# Antibody Fv designs against a Streptomyces DUF2690 domain-containing protein

The starting design is an antibody Fv that sits against several strands and nearby loops of a DUF2690 domain-containing protein from Streptomyces. Nothing here has been made or assayed; all structures and binding effects are computed.

Target sequence: MFTAMPYVRESAAGPTVAPPGCRGAACDGEDPESQGCTTPGTDFGAVAEAAFPGGARMEIRHSAHCGALWARVWLAQDRDRIELRVPGRPTRQAVVRDRHDADGYVCTRMTGGAPEGAEACLLPADGGPERCFTA

Starting design: VH: QVQLKESGPGLVQPSQTLSLTCTVSGFSLTDYGVNWVRQATGRGLEWMGGVLIDGSSNYNSALKSRLTITRDTSKSQVFLKMHSLQSEDTATYYCARGHRPKLPDLGDMGAWGQGTTVTVSS VL: DIQMTQSPASLSASLGETVTIECRASEDIVNALAWYQQKPGKSPQLLIYNADNLHTGVPSRFSGSGSGTQYSLKINSLQSEDVASYFCQHTAKTPYTFGGGTKLELK

The two are predicted to dock like this:
């Protein structure tokens, strides 16, 4: 029976991946990059995605290394808002502040938790209906 | 002068693992995601998955259990490994990059390699 | 998974004619639709993204249209260099499935 995973060397040189800066609820309100939640060689990425009318796209992202989630949006309009809703956790929001943000991408801060039941929503600046998708 | 080039074995046997390399030039893997797409004669094109600009990967759920896509940004290479090959995996395999820089998803595929043909024979 | 149904499977047309290729998605893909051209023995090349935006360098005789579940690629004033297979693809959510292709031949 296969009982151990072999040690895998990643392109980020060094022995093992450093511990994350936060785990679970300790990640609430923190930035995923600064906490090492997107470190090469760790398990992170999109757990759900959606395309929206008008061309905007959004993902719910998860880091198993940190045990936390965040949302990010791109191709959105100025002043659009996004929310990440994780069951039992406070809602995280971010706003596309201007055209510069809209030409790149905008992330919420993290919320600790597992992907199951997480929801992300786009709230249009023009007052149109929110549109949501789940992990 | 964006270029992508696939390399790997042309002939493999059933149950073996396929290993392909996509070598890129003219752009950085931290600026563009790279997809893998295959084309079997008479079956059309199938998106397999890709590696995003942040180094995470996304997969076609039908292949996810046996497929791993990784990269080495310092060597400008993207790798595909697929276990448990079957005759249905015979195809031309392409790597392809998004058409706009810095997008966090895999995007529409604006530049393609020339493809490498893989035959799975008994 | 979102299925893409492409029609016709093959098409013969004369120089100068206008041709239309259809692509239907099994659910709303909100214009997340690309068209590709593949000439014999070559790799696919992007023609159109977001349903109706021409990719850089693509001749203006190509155009895309549609919304919801129904999309079209139109080639005006067909030229000999347009002999190819054409594929649609959605990018609304994974997996990013392709249509079955349309082989365009010159009469």
């Amino acid at each position: 029976m296969f009982t151990a995973m072999p040690y895998v060397r990643e392109s980020a040189a060094g022995p093992t991946v450093a511990p994350p800066g936060c785990r679970g609820a300790a990640c609430d309100g923190e930035d995923p990059e600064s906490q090492g939640c997107t470190t090469p060689g760790t398990d992170f990425g999109a757990v759900a995605e959606a395309a929206f009318p008008g061309g905007a796209r959004m993902e719910i992202r998860h880091s198993a290394h940190c045990g936390a989630l965040w949302a990010r949006v791109w191709l959105a309009q100025d002043r659009d808002r996004i929310e990440l809703r994780v069951p039992g956790r406070p809602t995280r929001q971010a706003v596309v502040r201007d055209r510069h943000d809209a030409d790149g991408y905008v992330c919420t801060r993290m919320t600790g938790g597992a992907p199951e039941g997480a929801e992300a929503c786009l709230l249009p600046a023009d007052g149109g209906p929110e549109r949501c998708f789940t992990a | 002068q964006v270029q992508l080039k696939e390399s790997g074995p042309g002939l493999v046997q059933p149950s073996q693992t396929l290993s392909l390399t996509c070598t890129v030039s003219g752009f950085s893997l931290t600026d563009y995601g790279v997809n893998w797409v295959r084309q079997a004669t008479g079956r059309g094109l199938e998106w397999m998955g890709g590696v995003l600009i942040d180094g995470s990967s996304n997969y076609n759920s039908a292949l996810k259990s046996r497929l791993t896509i990784t990269r080495d940004t310092s060597k400008s290479q993207v790798f595909l490994k697929m276990h448990s090959l079957q005759s249905e995996d015979t195809a031309t395999y392409y790597c392809a990059r998004g058409h706009r820089p810095k997008l966090p998803d895999l995007g529409d595929m604006g530049a393609w390699g020339q493809g490498t043909t893989v035959t799975v024979s008994s | 998974d979102i299925q893409m149904t492409q029609s016709p499977a093959s098409l013969s047309a004369s120089l100068g004619e206008t041709v239309t290729i259809e692509c239907r998605a099994s659910e709303d893909i909100v214009n997340a639709l690309a068209w590709y051209q593949q000439k014999p023995g070559k790799s696919p090349q992007l023609l159109i993204y977001n349903a109706d935006n021409l990719h850089t360098g693509v001749p203006s005789r190509f155009s895309g249209s549609g919304s919801g579940t129904q999309y079209s690629l139109k080639i005006n004033s067909l030229q000999s260099e347009d002999v190819a297979s054409y594929f649609c693809q959605h990018t609304a959510k994974t997996p990013y499935t392709f249509g079955g292709g349309t082989k365009l031949e010159l009469k």

Numbering is sequential along each chain. H: and L: mark the binder's heavy and light chains, and unprefixed residues belong to the target.

In CDR-H2, H:D54 forms salt bridges with R61 and R72, while H:S56 rests on F44 and hydrogen-bonds to R61. CDR-H3 gathers around W74, with H:D105 pairing with R57. CDR-L3 hydrogen-bonds to E49 and R57, and L:V30 of CDR-L1 lies against A51, F52 and P53. Each design is built on, and compared with, the best so far, called the baseline.

## The heavy-chain loops

The first design, H:N58→D, alters a CDR-H2 residue with no consistent target contact. This substitution pushes predicted binding downward, and the baseline stands. The model cannot place the variant confidently, and the contacts do not explain the decline.

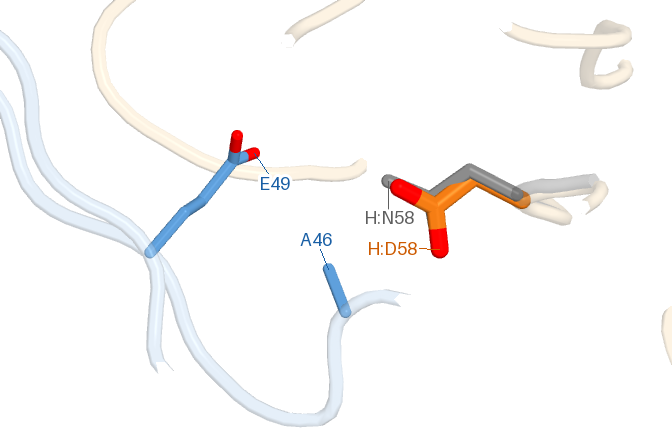
H:N58→D is overlaid on the baseline pose near A46 and E49, with the old side chain gray, the new one orange and target residues blue. Each close-up shows one of several predicted models, with close polar atoms joined by dashes; a bond that most other predictions lack is treated as absent in the text.

The next design is H:D54→E/H:L103→V. The aspartate pairs with R61 and R72, and the CDR-H3 leucine leans on W74. The pair seems to help binding in the model and becomes the baseline. H:E54 keeps both salt bridges and also reaches F44, H:V103 touches W74 and G104, and H:R100 settles against L75. Glutamate's extra methylene may add nonpolar contact while preserving the charge, but neither substitution can be credited separately.

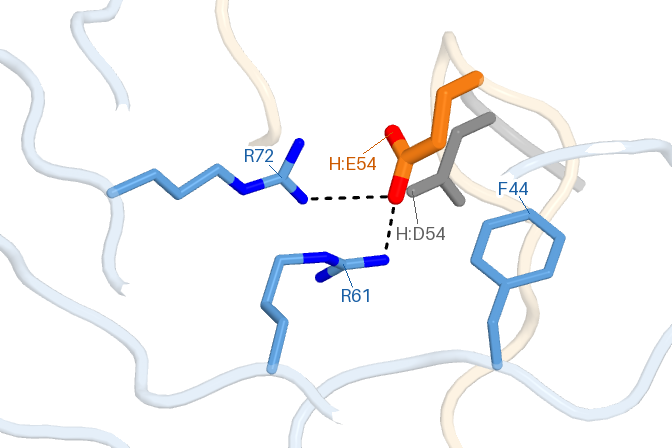
H:D54→E is shown with F44, R61 and R72.

H:N58→D returns on this baseline, where the asparagine grazes A46 and E59. With it, the binder is predicted to grip the target much less well. No reliable pose emerges. A carboxylate near E59 could be repelled, though that is conjecture.

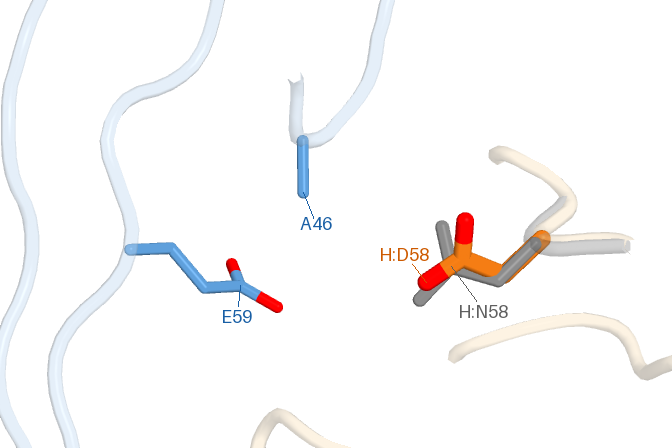
H:N58→D is overlaid on the baseline pose beside A46 and E59.

H:P104→S replaces the CDR-H3 proline nestled against R72, W74 and Y105. It drives computed binding sharply downward, and the variant's placement is uncertain. Proline restricts the backbone and offers a compact nonpolar ring to aromatic neighbors, so the loop probably loses both shape and fit.

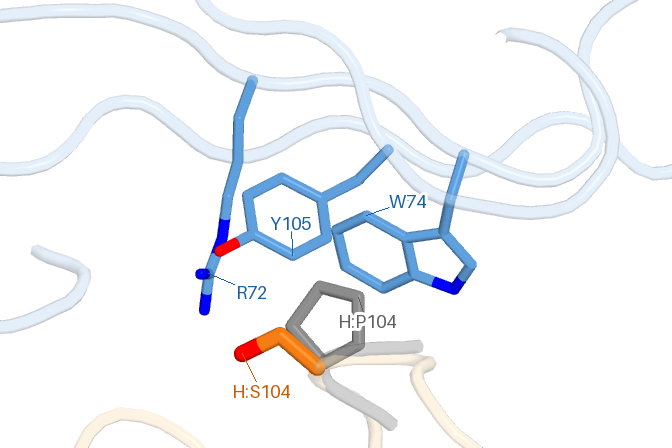
H:P104→S is overlaid on the baseline pose with R72, W74 and Y105.

H:N58→H puts an imidazole in place of the amide that brushes A46 and E59. The substitution appears to hurt modelled binding severely, again without a trustworthy pose. Histidine is mostly neutral, so charge repulsion cannot be the whole account of this position. Asparagine's particular size and hydrogen-bonding pattern may matter.

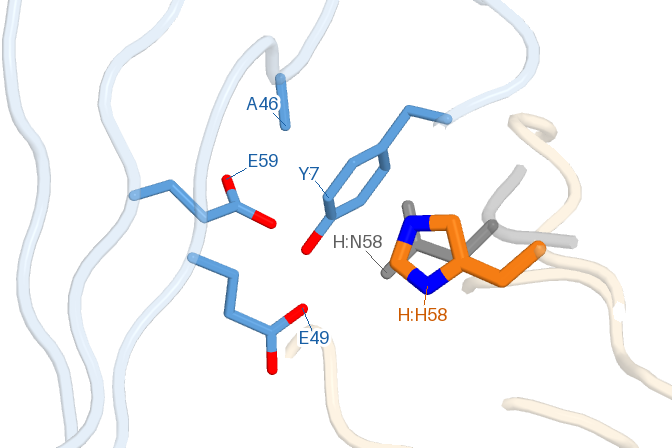
H:N58→H is shown with Y7, A46, E49 and E59.

## CDR-L3 and the strands around E49

L:Y96→R changes a tyrosine that lies against E49 and hydrogen-bonds to it. With this substitution, the binder is expected to hold the target better, and the design becomes the baseline. L:R96 forms a salt bridge with E49, which plausibly outweighs its closeness to the like-charged R57. Elsewhere, H:D105 regains its salt bridge with R57, H:N58 hydrogen-bonds to the A46 backbone, and the H:P104 backbone bonds to R72. H:R100 and H:V103 lose their packing contacts.

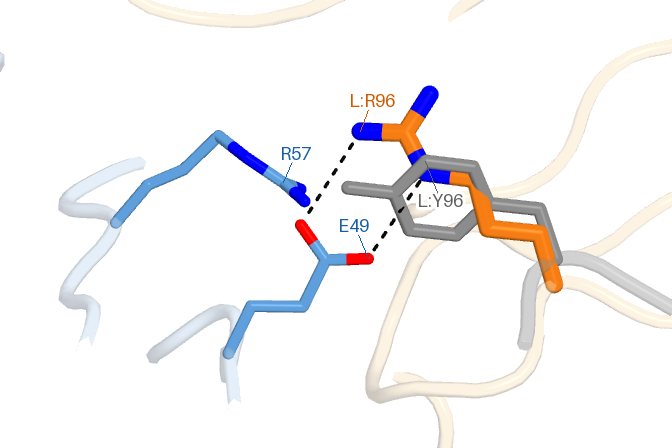
L:Y96→R is shown with E49 and R57, the previous binder overlaid on the new pose.

## CDR-H3 and the contacts flanking it

H:P104→R removes the proline that now bonds to R72 through its backbone and lies against W74 and Y105. Predicted binding falls steeply, and the model finds no dependable pose. Like serine, arginine lacks the constraining ring, and it may also place an unwelcome positive charge beside R72.

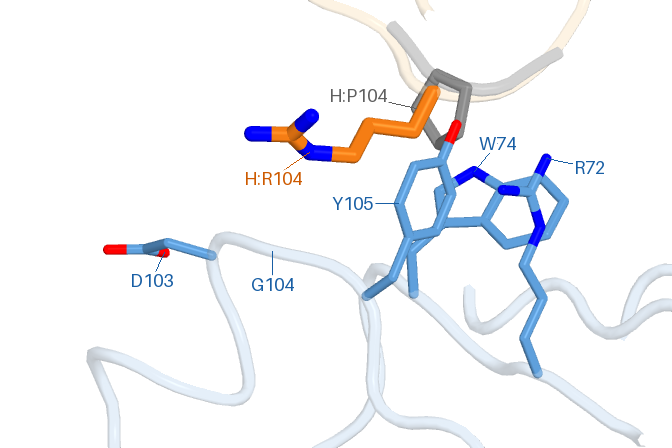
H:P104→R is shown with R72, W74, D103, G104 and Y105.

H:N58→I/L:T91→D changes the asparagine that contacts and hydrogen-bonds to A46, along with a CDR-L3 threonine whose backbone bonds to R57. Together they seem very harmful to computed binding. L:D91 keeps the backbone bond and adds a salt bridge with R57, but H:I58 makes no lasting contact. The pose shifts, separating H:S56 from F44 and R61 and breaking the bond from H:P104 to R72. The new ion pair apparently cannot compensate, although the two substitutions' effects are not separable.

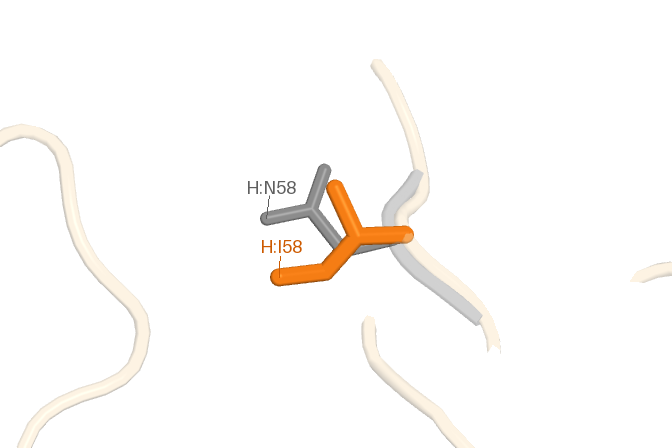
H:N58→I is shown with the baseline binder overlaid on the new pose and no target residue near enough to draw.

H:P104→Y offers an aromatic ring where proline meets R72, W74 and Y105. With tyrosine, the modelled grip is far weaker and the binder's position is unresolved. Small, charged and aromatic replacements all fare badly, which suggests that proline's geometry matters more than added surface.

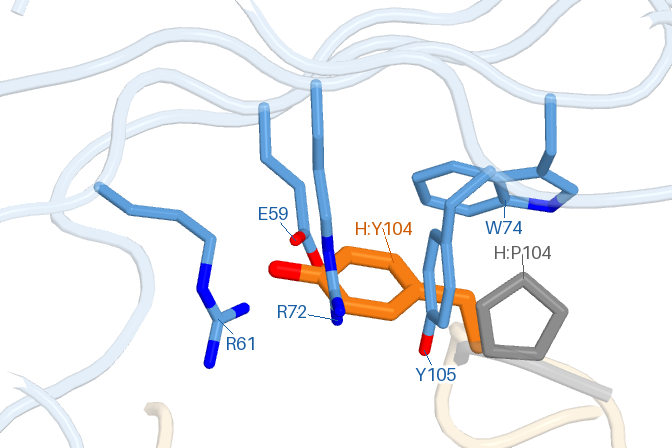
H:P104→Y is overlaid on the baseline pose with E59, R61, R72, W74 and Y105.

H:N58→D/H:D105→E alters the asparagine bonded to A46 and lengthens the CDR-H3 aspartate that pairs with R57 and rests on W74. The combination sends predicted binding far downward. H:E105 keeps both contacts and adds a hydrogen bond to W74, while H:R100 and H:V103 regain packing. However, H:D58 has no stable partner, and the shifted pose loses the H:S56 contacts and the H:P104 bond to R72. Since H:N58→D is unfavorable alone, it may account for the drop, leaving the effect of H:D105→E unknown.

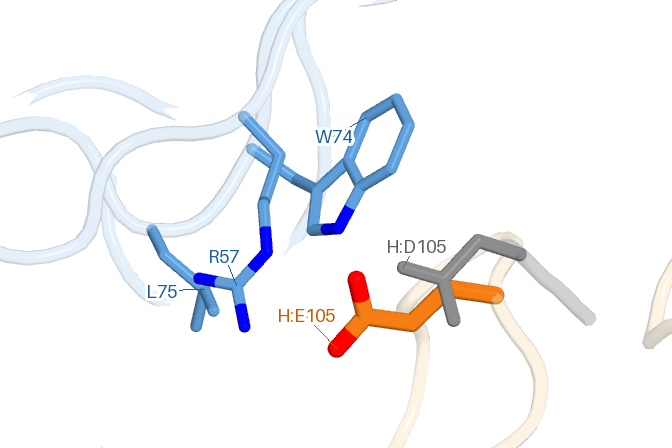
H:D105→E is shown with R57, W74 and L75.

## CDR-H2 and CDR-L3

H:S57→V/L:T94→N replaces two residues with only glancing contacts: the serine with F44, G45 and A46, and the threonine with A48 and E49. In the model, the pair seems to hurt binding greatly. The L:N94 backbone hydrogen-bonds to E49, while H:V57 finds no regular contact. As the pose moves, CDR-H3 gains packing, but H:S56 leaves F44 and the hydrogen bonds from H:N58 to A46 and H:P104 to R72 disappear. A displaced CDR-H2 may be responsible, though neither substitution is isolated.

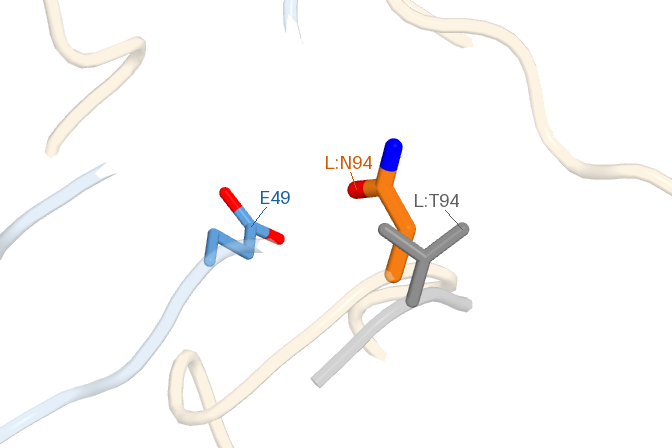
L:T94→N is shown with E49, the baseline binder overlaid on the new pose.

L:T91→Y enlarges the residue whose backbone bonds to R57. With tyrosine here, the binder is predicted to grip far worse. That bond survives, but the backbone bond between L:A92 and A51 is lost, as are the hydrogen bonds from H:N58 and H:P104. Meanwhile H:V103, H:P104 and L:T94 gain contacts with W74, R72 and E49, respectively. These exchanges do not clearly explain so large a drop.

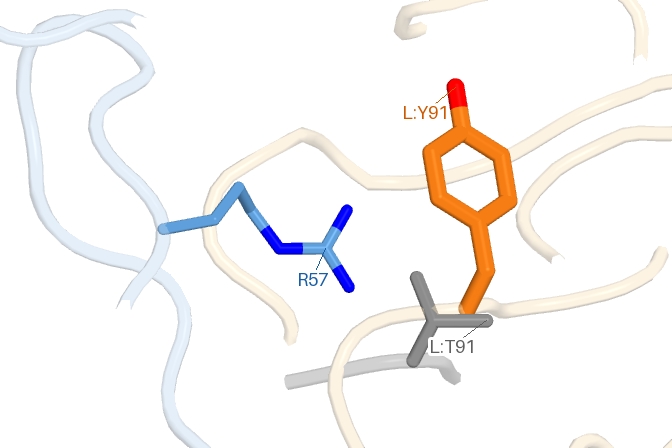
L:T91→Y is shown with R57.

H:S56→L/H:P104→L puts leucine in place of both the serine that engages F44 and R61 and the proline against R72, W74 and Y105. This pushes computed binding strongly downward and leaves the pose in doubt. Leucine supplies neither the hydroxyl nor the ring. Losing proline could be enough, given the other designs at that position, so the cost of H:S56→L is undetermined.

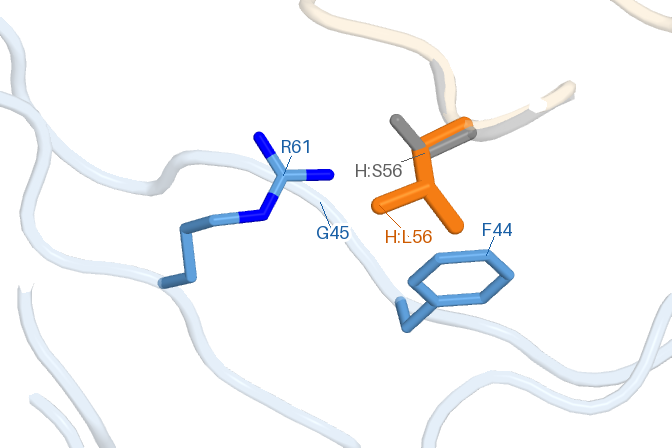
H:S56→L is overlaid on the baseline pose with F44, G45 and R61.

H:L52→E introduces a charge at a CDR-H2 position where leucine only skims E59 and R72. It appears to help predicted binding greatly, and the design becomes the baseline. H:E52 forms salt bridges with R61 and R72, joining H:E54. H:I53 now meets Y105, H:R100 meets L75, and H:V103 returns to W74. The hydrogen bonds from H:N58 to A46, H:P104 to R72 and L:A92 to A51 are lost, so they seem dispensable. The likely source of the gain is a second carboxylate for two adjacent arginines, replacing a side chain that contributed little.

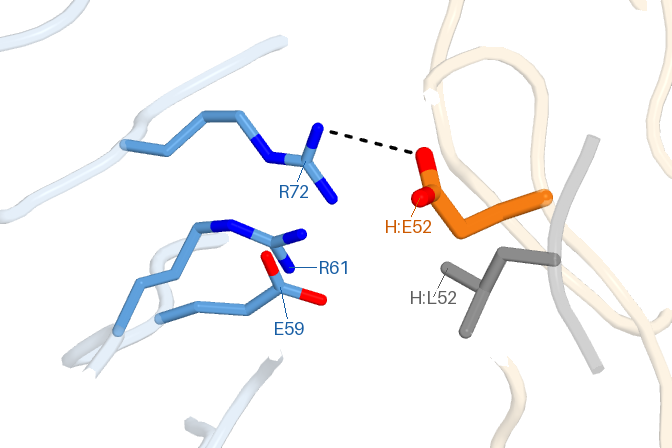
H:L52→E is shown with E59, R61 and R72.

## The resulting interface

The best design overall carries H:L52→E/H:D54→E/H:L103→V/L:Y96→R. Its predicted binding is far better than that of the starting design, and its interface is modelled with confidence.

Final design: VH: QVQLKESGPGLVQPSQTLSLTCTVSGFSLTDYGVNWVRQATGRGLEWMGGVEIEGSSNYNSALKSRLTITRDTSKSQVFLKMHSLQSEDTATYYCARGHRPKVPDLGDMGAWGQGTTVTVSS VL: DIQMTQSPASLSASLGETVTIECRASEDIVNALAWYQQKPGKSPQLLIYNADNLHTGVPSRFSGSGSGTQYSLKINSLQSEDVASYFCQHTAKTPRTFGGGTKLELK

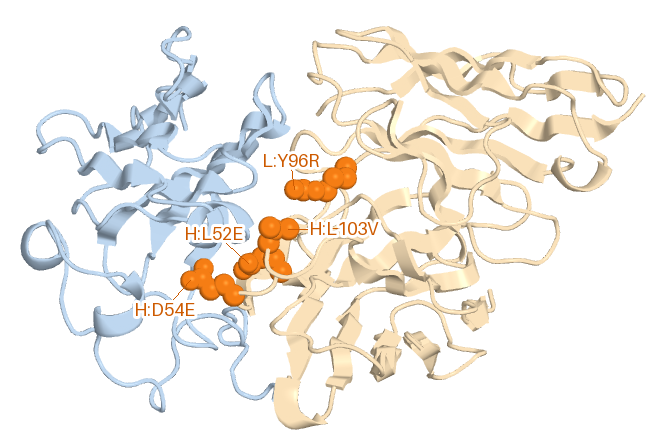
The final complex is shown with the target in pale blue, the binder in pale orange and the changed side chains as orange spheres.

The predictions favor charges matched to the target's exposed strands: glutamates at H:52 and H:54 for R61 and R72, an acid at H:105 for R57, and arginine at L:96 for E49. Around these, they favor compact packing, above all H:P104 against R72, W74 and Y105. H:V103 on W74, H:I53 on Y105, L:V30 on A51 to P53, and the small hydroxyl side chain of H:S56 at F44 and R61 complete the main contacts.

The models argue against replacing H:P104, placing a bulky tyrosine at L:91, or exchanging H:N58 despite its sparse contacts. They also disfavor combinations that pull H:S56 away from F44, even when these add a salt bridge or hydrogen bond elsewhere.